# Fitting a minibinder to an AraC effector-binding domain

How can a small protein grip a surface where greasy and polar groups lie side by side? This site, on an AraC effector-binding domain-containing protein from Staphylococcus simiae, mixes leucine, methionine and phenylalanine with histidines, amides and acids. A binder must cover the nonpolar carbon without stranding polar groups that give up their water.

Target sequence: MDYKVKHLEALNLIGVTKSYSNGTEAQQHIADFWQQFFNMQWEQTLVAQSNNQLPGFLGVLLPHDNGRMDYMIAVSTDIEDDSEFETIQLAASKYMVVEAKGAVPKAIQHKMSEIHDYLANNHDISAKHAPFFEFYGEGDTSSDNYTTELWIPIN

Starting minibinder, 64 residues: MEERSKVLKFKVKKEEYEETMKEIEEYLKNENIDYFQFPYDNIGNPYEDDGEEYVNVYILVVLR

This is the structural model for those sequences.
């Protein structure tokens, strides 16, 4: 499996978050959350808040205790506190960065299974119990030529 | 001190998926194991084996 290793300093994010009881619930409802995001017209406001450190949107999976997780739709920002949107900081980390080429969401679904199988079979790379994210840069996400980046924190 | 983790792979019958996941999660909770179930695995890659449909499920577990 082709991948790159990148280091990222601490990253401030601003966005909106939805909580899920486990991975099964998350995979069933993340698409609905994106639809809500666009219906509420949050996109325009968040784009204005972006510092373009990562130019585009992030879909961030935030693990919690007992298999719970949050999913955050975010932009990179200089804002540390806001009354309307949630702000978080991702700690500085090394990442395995993998490209998912093709239309969203199928390209991501297929690539995620490939990544997870690689991690299950390859003991030289250790994923962290820490936030990972999908990075959506400029482009048409329905295109077969679109590329989503998948950023997995590793030790 | 480095926190160690491992990704576990489970071959799960699609028709038994919810019951099997409940059993796995209950076991992990009862053992006080920090874990994270990766989303998207069962949507992306169903496959057939010997007339039955399966998905692979991947769970990151924290080691001590």
């Amino acid at each position: 499996m082709d991948y790159k290793v990148k280091h990222l300093e601490a990253l401030n994010l601003i966005g909106v978050t939805k909580s899920y009881s486990n991975g099964t619930e998350a995979q069933q409802h993340i698409a609905d959350f994106w639809q809500q995001f666009f219906n509420m017209q949050w996109e325009q406001t968040l784009v204005a808040q972006s510092n373009n450190q990562l130019p585009g949107f992030l879909g961030v999976l935030l693990p919690h205790d007992n298999g719970r997780m949050d999913y955050m739709i975010a932009v990179s920002t200089d804002i540390e506190d806001d009354s309307e949107f949630e702000t978080i900081q991702l700690a500085a980390s090394k990442y395995m960065v993998v490209e998912a080429k093709g239309a969203v969401p199928k390209a991501i679904q297929h690539k995620m299974s490939e990544i997870h199988d690689y991690l299950a079979n390859n003991h030289d790379i250790s994923a962290k119990h820490a936030p990972f994210f999908e990075f959506y840069g400029e482009g048409d996400t329905s295109s077969d030529n679109y590329t989503t980046e998948l950023w997995i924190p590793i030790n | 001190m480095e926190e160690r983790s491992k990704v576990l792979k489970f071959k799960v019958k699609k028709e038994e998926y919810e019951e099997t996941m409940k059993e796995i999660e209950e076991y992990l909770k009862n053992e006080n194991i920090d874990y994270f179930q990766f989303p998207y695995d069962n949507i992306g890659n169903p496959y057939e084996d010997d007339g039955e449909e399966y998905v692979n499920v991947y769970i990151l577990v924290v080691l001590r």

Nothing here was measured: every structure and outcome comes from computational prediction. Each mutant is a set of binder substitutions made in the working design, the best so far, and compared with it.

## The strands and their neighbors

Problem: Is the target predicted to be bound less tightly after E25D/Y58M?

Solution: Yes, far less tightly, and the mutant cannot be placed reliably. In the binder's helix, Glu25 hydrogen-bonds to target Asn22. On the third strand, Tyr58 lies against target His116, Asp117 and Ala120 and hydrogen-bonds to Asp117. Aspartate has less reach and methionine lacks the hydroxyl, so either could be responsible.

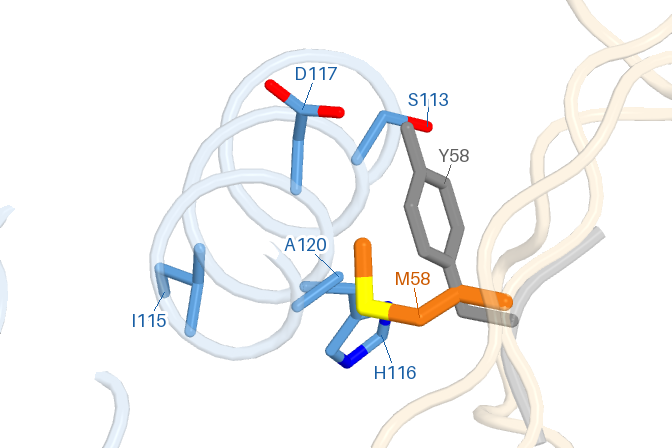
Y58M, laid onto the earlier pose near target His116, Asp117 and Ala120, with the old side chain gray, the new orange and target residues blue. Dashes in these pictures mark polar contacts in a single prediction; the description keeps to bonds found in a majority of the models.

Problem: Is E3P/L60F expected to enhance or reduce affinity?

Solution: It is expected to reduce it sharply, leaving no trustworthy pose. Near the binder's N-terminus, the Glu3 backbone hydrogen-bonds to target Asn155, while Leu60 on the third strand rests against target Ala127 and His129. Proline restricts the backbone, and phenylalanine may be too bulky.

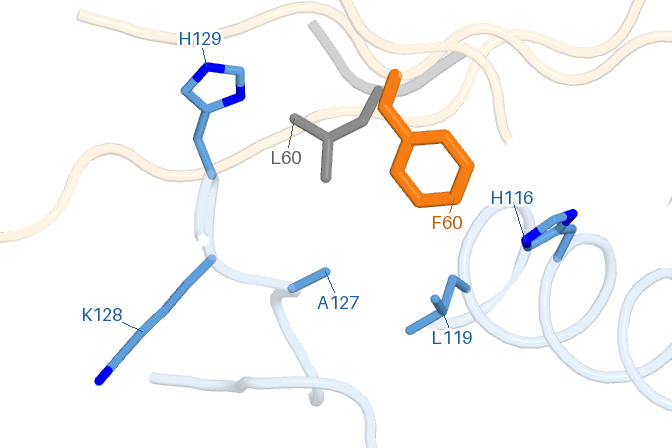
L60F beside target Ala127, Lys128 and His129.

Problem: What does E3R/Y17F/Y35M do to the predicted interaction?

Solution: It loosens it greatly, and the placement becomes uncertain. The binder's helical Tyr17 hydrogen-bonds to target Thr24, and its loop residue Tyr35 to the backbone of target Asn66. Both hydroxyls disappear as the charge at position 3 reverses, so the causes cannot be separated.

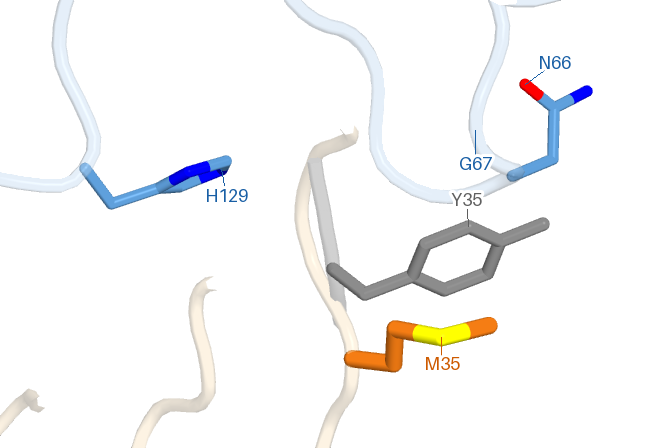
Y35M near target Asn66 and Gly67.

Problem: Does the model bind the target less tightly after S5E/N42G?

Solution: No, about equally tightly. On the binder's first strand, Ser5 bonds to the backbone of target Ala127, whereas the longer Glu5 bonds to target Asn155 and the His129 backbone. In the loop, Gly42 gives up Asn42's hydrogen bond to target Gln27. Gains and losses may cancel, and the working design stays.

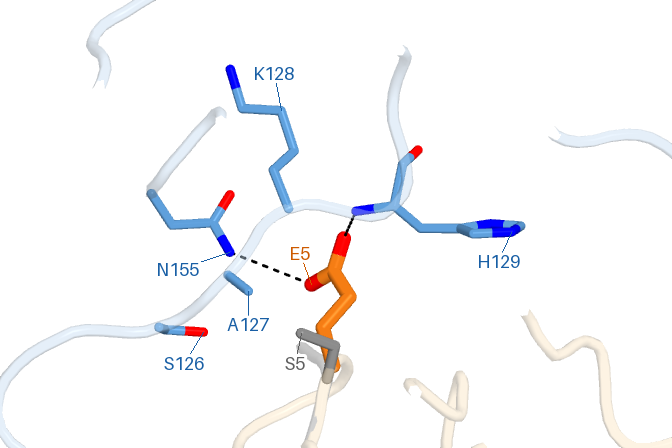
S5E among target Ala127, Lys128, His129 and Asn155.

## The long loop

Problem: Should S5V/F36V be expected to raise or lower affinity?

Solution: It is expected to raise it. Binder Val5 trades serine's hydrogen bond for nonpolar contact with target Ala127, and valine suits a strand. In the loop, Phe36 touches target Leu61, Pro63, Met69 and Phe132, while Val36 keeps only Pro63. Binder Gly44 gains a backbone hydrogen bond to target His110, so the smaller residue may let the loop settle differently. Neither substitution is isolated, and both enter the working design.

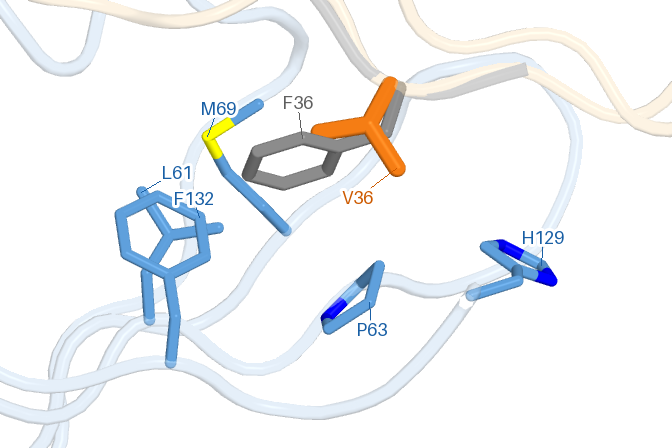
F36V near target Leu61, Pro63, Met69 and Phe132.

Problem: What does the model say V36I/F38P/D41Y does to the interaction?

Solution: It loosens it severely, with no dependable pose. All three lie in the binder's loop. Val36 touches target Pro63, Phe38 lies against target His116 and Phe132, and Asp41 hydrogen-bonds to target Ser113 and His116. The mutant removes one aromatic ring, stiffens the backbone and puts another ring in place of a small acid.

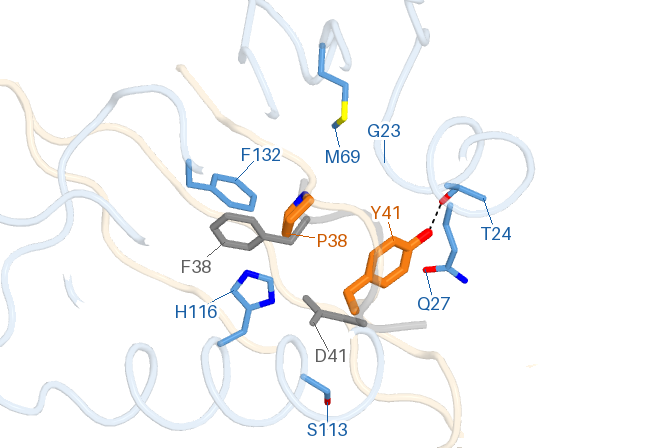
D41Y and F38P with target Gln27, Ser113, His116 and Phe132.

Problem: Is the target predicted to be held less tightly after K22L/V36I/F38P?

Solution: No, about as tightly. Binder position 22, in the helix, has no lasting target contact either way. Ile36 reaches target His129 as well as Pro63, and Pro38 keeps Phe132 but leaves His116. The binder shifts, gaining hydrogen bonds from Glu3 to target His129 and losing those from Tyr17 and Glu25. Nothing is carried forward, but this tolerance casts suspicion on Tyr41 in the previous mutant.

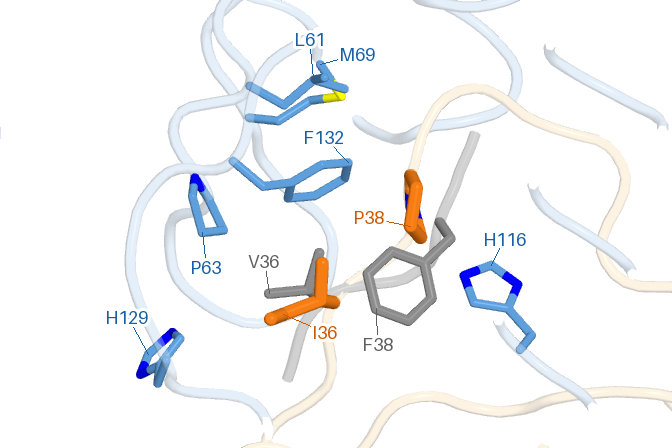
V36I and F38P near target Pro63, His116, His129 and Phe132.

Problem: Is V36I/D41Y/P46A expected to be affinity-enhancing or affinity-reducing?

Solution: Strongly reducing, by prediction. Binder Tyr41 abandons target Ser113 and His116 and bonds to Thr24 and Gln27 instead. Binder Gln37 loses its bond to the target Gly23 backbone, and Gly44 its bond to His110. Ile36 again adds target His129, and loop position 46 stays out of steady contact. The tyrosine's new bonds may come at the cost of a rearranged loop.

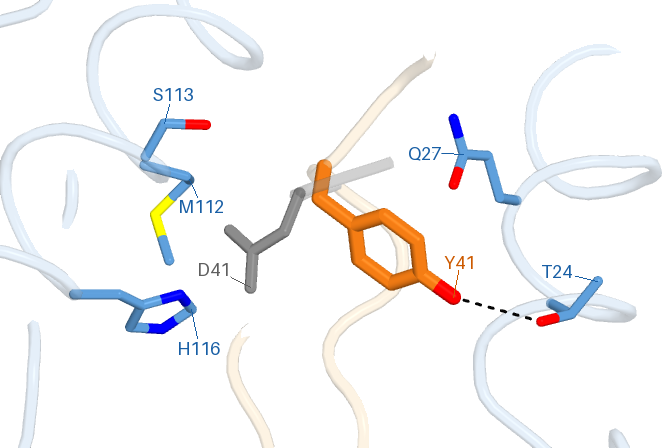
D41Y with target Thr24, Gln27, Ser113 and His116.

## The third strand and the loop together

Problem: What does Y58D/V62L do to the modelled interaction?

Solution: It loosens it drastically, and no convincing pose emerges. Binder Asp58 replaces the ring covering target His116 and brings a negative charge near target Asp117, a likely repulsion. Farther along the strand, Leu62 adds bulk where valine meets target His129, which may also matter.

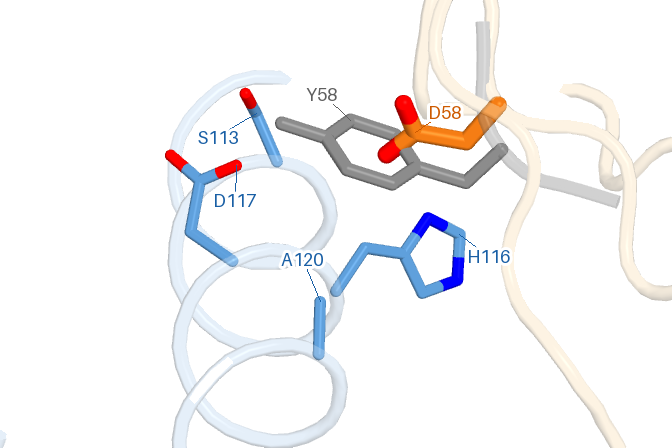
Y58D near target His116, Asp117 and Ala120.

Problem: Will predicted binding be less tight after F38P/D41Y?

Solution: Yes, much less tight, and the binder's position is unresolved. Binder Phe38's ring contact with target His116 and Phe132 goes, along with Asp41's carboxylate. Since Pro38 is tolerated in K22L/V36I/F38P, the tyrosine is the likelier cause.

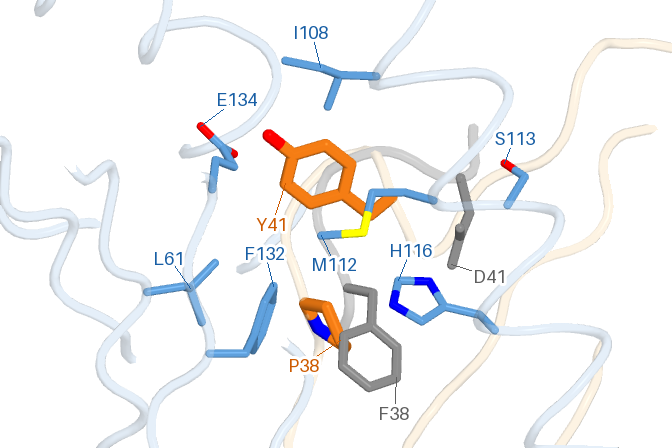
D41Y and F38P, laid onto the earlier pose near target Ser113, His116 and Phe132.

Problem: Is E18D/F38P/N42D expected to enhance or reduce affinity?

Solution: It is expected to enhance it. Binder Asn42 only grazes target Gln27, whereas Asp42 nestles against Gln109 and His110 and hydrogen-bonds to the histidine, a good partner for a carboxylate. Pro38 keeps target His116 and may preorganize the loop, while helical position 18 makes no steady contact.

The binder shifts, and Glu3 and Val5 pair backbone to backbone with target His129 and Ala127. Binder Tyr17 and Tyr35 lose their hydrogen bonds, and Asp41 now bonds through its backbone to target Gln27. The three substitutions share the credit and join the working design.

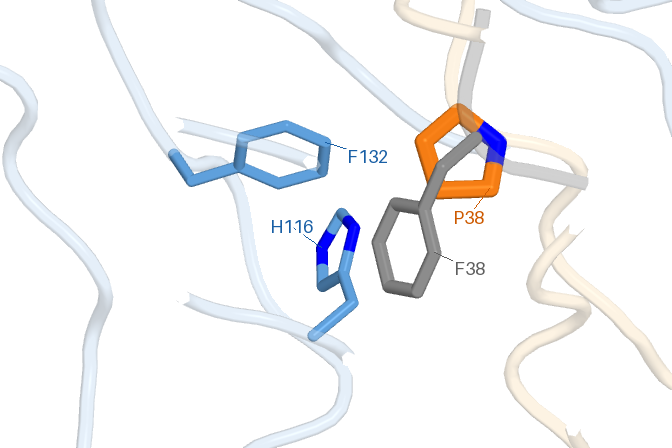
F38P beside target His116 and Phe132.

Problem: What is K22L/V62A predicted to do to the interaction?

Solution: It loosens it considerably. Binder Leu22 stays clear of the target, and Ala62 still touches target His129. However, the binder shifts, bringing Asp34 to the target loop around Asn66 and breaking the backbone pairing of Glu3 and Val5. Valine's bulk may support that pairing, though the contacts do not settle the cause.

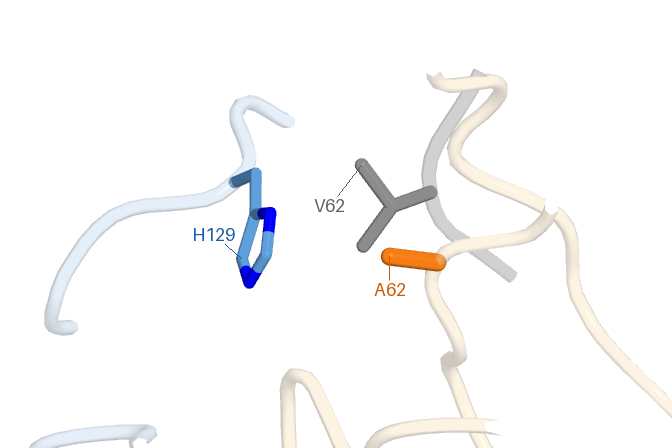
V62A next to target His129.

Problem: Is the target modelled as less tightly bound after D41Y/P46A/I59F?

Solution: Yes, far less tightly. Binder Tyr41 exchanges the backbone bond to target Gln27 for contact with Leu61, Ile108 and Met112 and a hydrogen bond to Glu134. Position 46 and third-strand position 59 make no steady contact. The binder moves, losing the Glu3 and Val5 backbone pairing and Glu25's bond to target Asn22. A well-surrounded ring apparently cannot repay losses elsewhere.

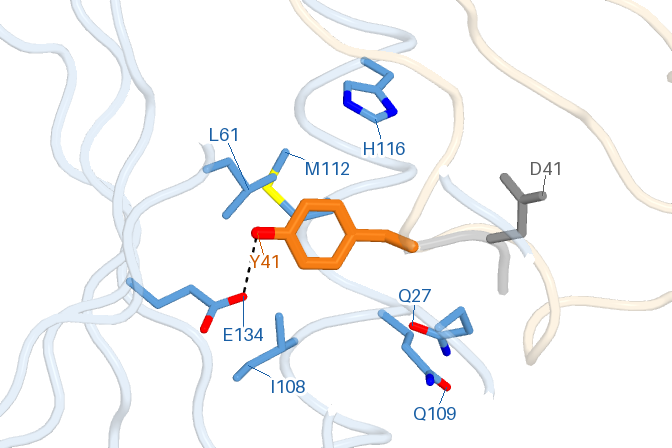
D41Y among target Leu61, Ile108, Met112 and Glu134.

## Loop positions 36 to 43

Problem: Is V36L/D41Y/D42N expected to strengthen or weaken affinity?

Solution: It is expected to weaken it greatly, with no reliable placement. Binder Asn42 removes the charge beside target His110, Leu36 enlarges the side chain at target Pro63, and Tyr41 alters a residue bonded to target Gln27. Any of these could contribute.

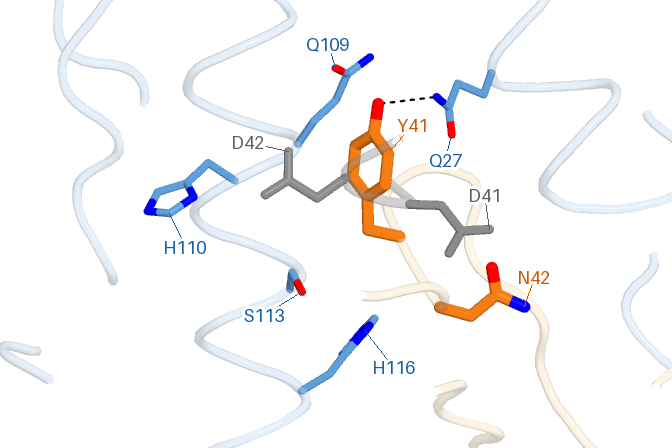
D41Y and D42N near target Gln27, Gln109 and His110.

Problem: What does V36I/D41Y/I43E do to the computed interaction?

Solution: It loosens it markedly. Binder Ile36 adds target His129, but Tyr41 merely brushes target Gln109 and Ser113, and Glu43 loses isoleucine's faint contact with Gln27. Binder Gln37 and Tyr40 also lose hydrogen bonds to target Gly23 and Gln27, suggesting a poorly seated loop.

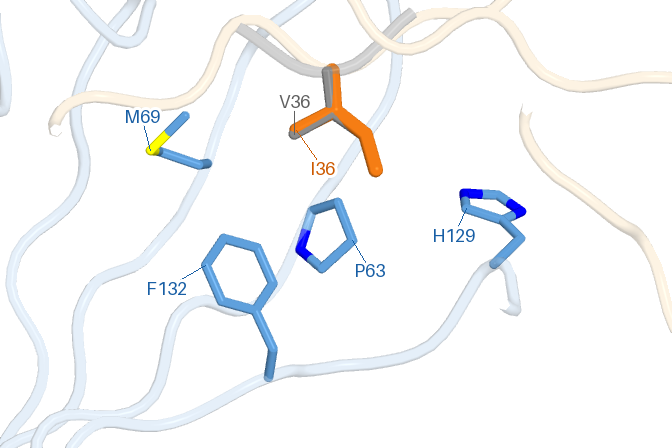
V36I near target Pro63 and His129.

Problem: Is the predicted hold on the target less tight after V36I/Q37G/D41Y?

Solution: Yes, much less tight, and the pose is indeterminate. Binder Gln37 hydrogen-bonds to target Thr24 and the Gly23 backbone. Glycine removes that amide and adds flexibility, but the accompanying Ile36 and Tyr41 obscure its share.

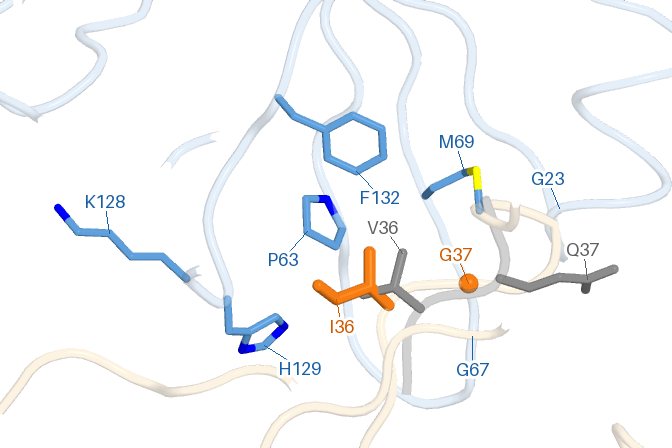
Q37G and V36I, laid onto the earlier pose near target Gly23, Pro63 and Met69.

Problem: Is Q37G/I43E expected to be enhancing or reducing for affinity?

Solution: Heavily reducing, with no credible pose predicted. Binder Ile43 hardly reaches target Gln27, so losing Gln37's hydrogen bonds is the more natural explanation. Another acid next to binder Asp41 and Asp42 could also disturb the loop.

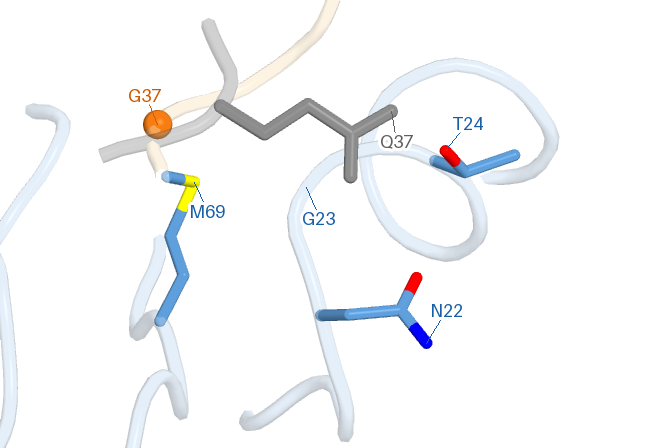
Q37G beside target Asn22, Gly23 and Thr24.

Problem: What is V36I/D41Y predicted to do to the interaction?

Solution: It loosens it greatly, and the model cannot seat the binder with confidence. Binder Ile36 adds just one carbon beside target Pro63 and is tolerated in an earlier design. Tyr41, replacing the aspartate whose backbone bonds to target Gln27, is again the stronger suspect.

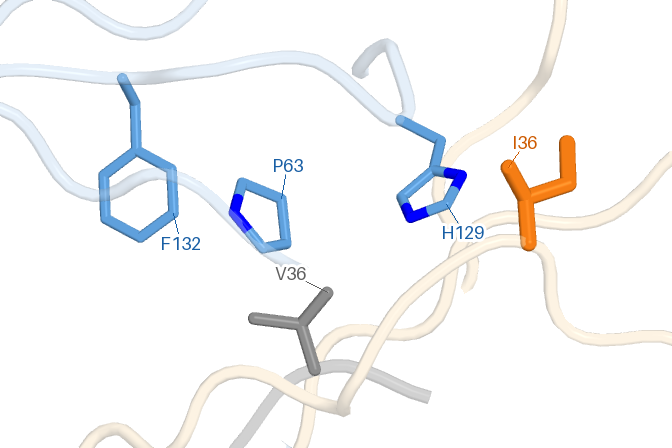
V36I, laid onto the earlier pose near target Pro63, His129 and Phe132.

Problem: Will the target be bound less tightly in the model after Q37L/D41Y/Y58M?

Solution: Yes, far less tightly, without a settled pose. Binder Leu37 cannot make glutamine's hydrogen bonds to target Gly23 and Thr24, and Met58 cannot make tyrosine's to target Asp117. With Tyr41 also present, no single cause stands out.

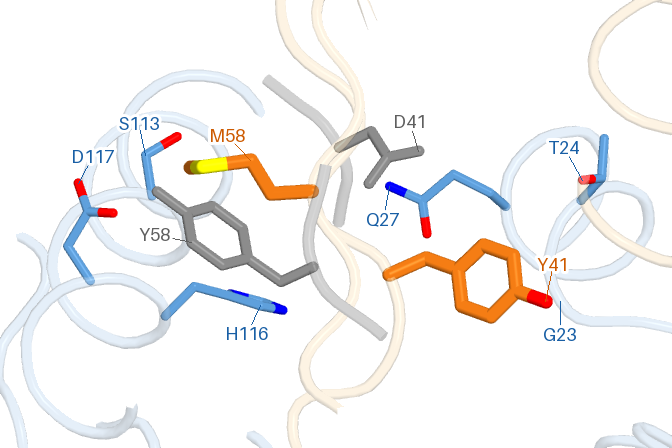
Y58M and D41Y with target Gln27, Ser113, His116 and Asp117.

## What the target wants

The best design carries S5V/E18D/F36V/F38P/N42D. It is predicted to bind far better than the starting design, with a confidently modelled interface.

Final sequence: MEERVKVLKFKVKKEEYDETMKEIEEYLKNENIDYVQPPYDDIGNPYEDDGEEYVNVYILVVLR

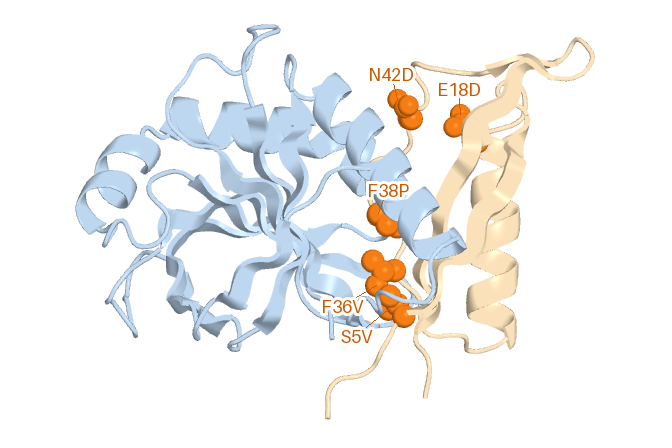
The whole final complex, with the target pale blue, the binder pale orange and side chains that differ from the start as orange spheres.

The predictions favor a binder that pairs Glu3 and Val5 backbone to backbone with target His129 and Ala127, with valine at 62 also touching His129. Target Asp117 is met by a salt bridge from binder Lys9 and a hydrogen bond from Tyr58, whose ring covers target His116.

In the binder's loop, they favor compact Val36 and Pro38, the Gln37 amide for target Gly23 and Thr24, and aspartate at 41 and 42, the latter facing target His110. Binder Pro39 and Tyr40, never varied, cover the nonpolar patch that includes target Leu61, Met69, Ile108, Met112 and Phe132, and the tyrosine bonds to Glu134.

Above all, the predictions argue against tyrosine at binder position 41, where every mutant carrying it fares far worse. They also discourage replacing Gln37, Tyr58 or Val62. Because substitutions always come in groups, each preference remains an inference, but new local contacts seem to help little when they unseat the loop or break the backbone pairing.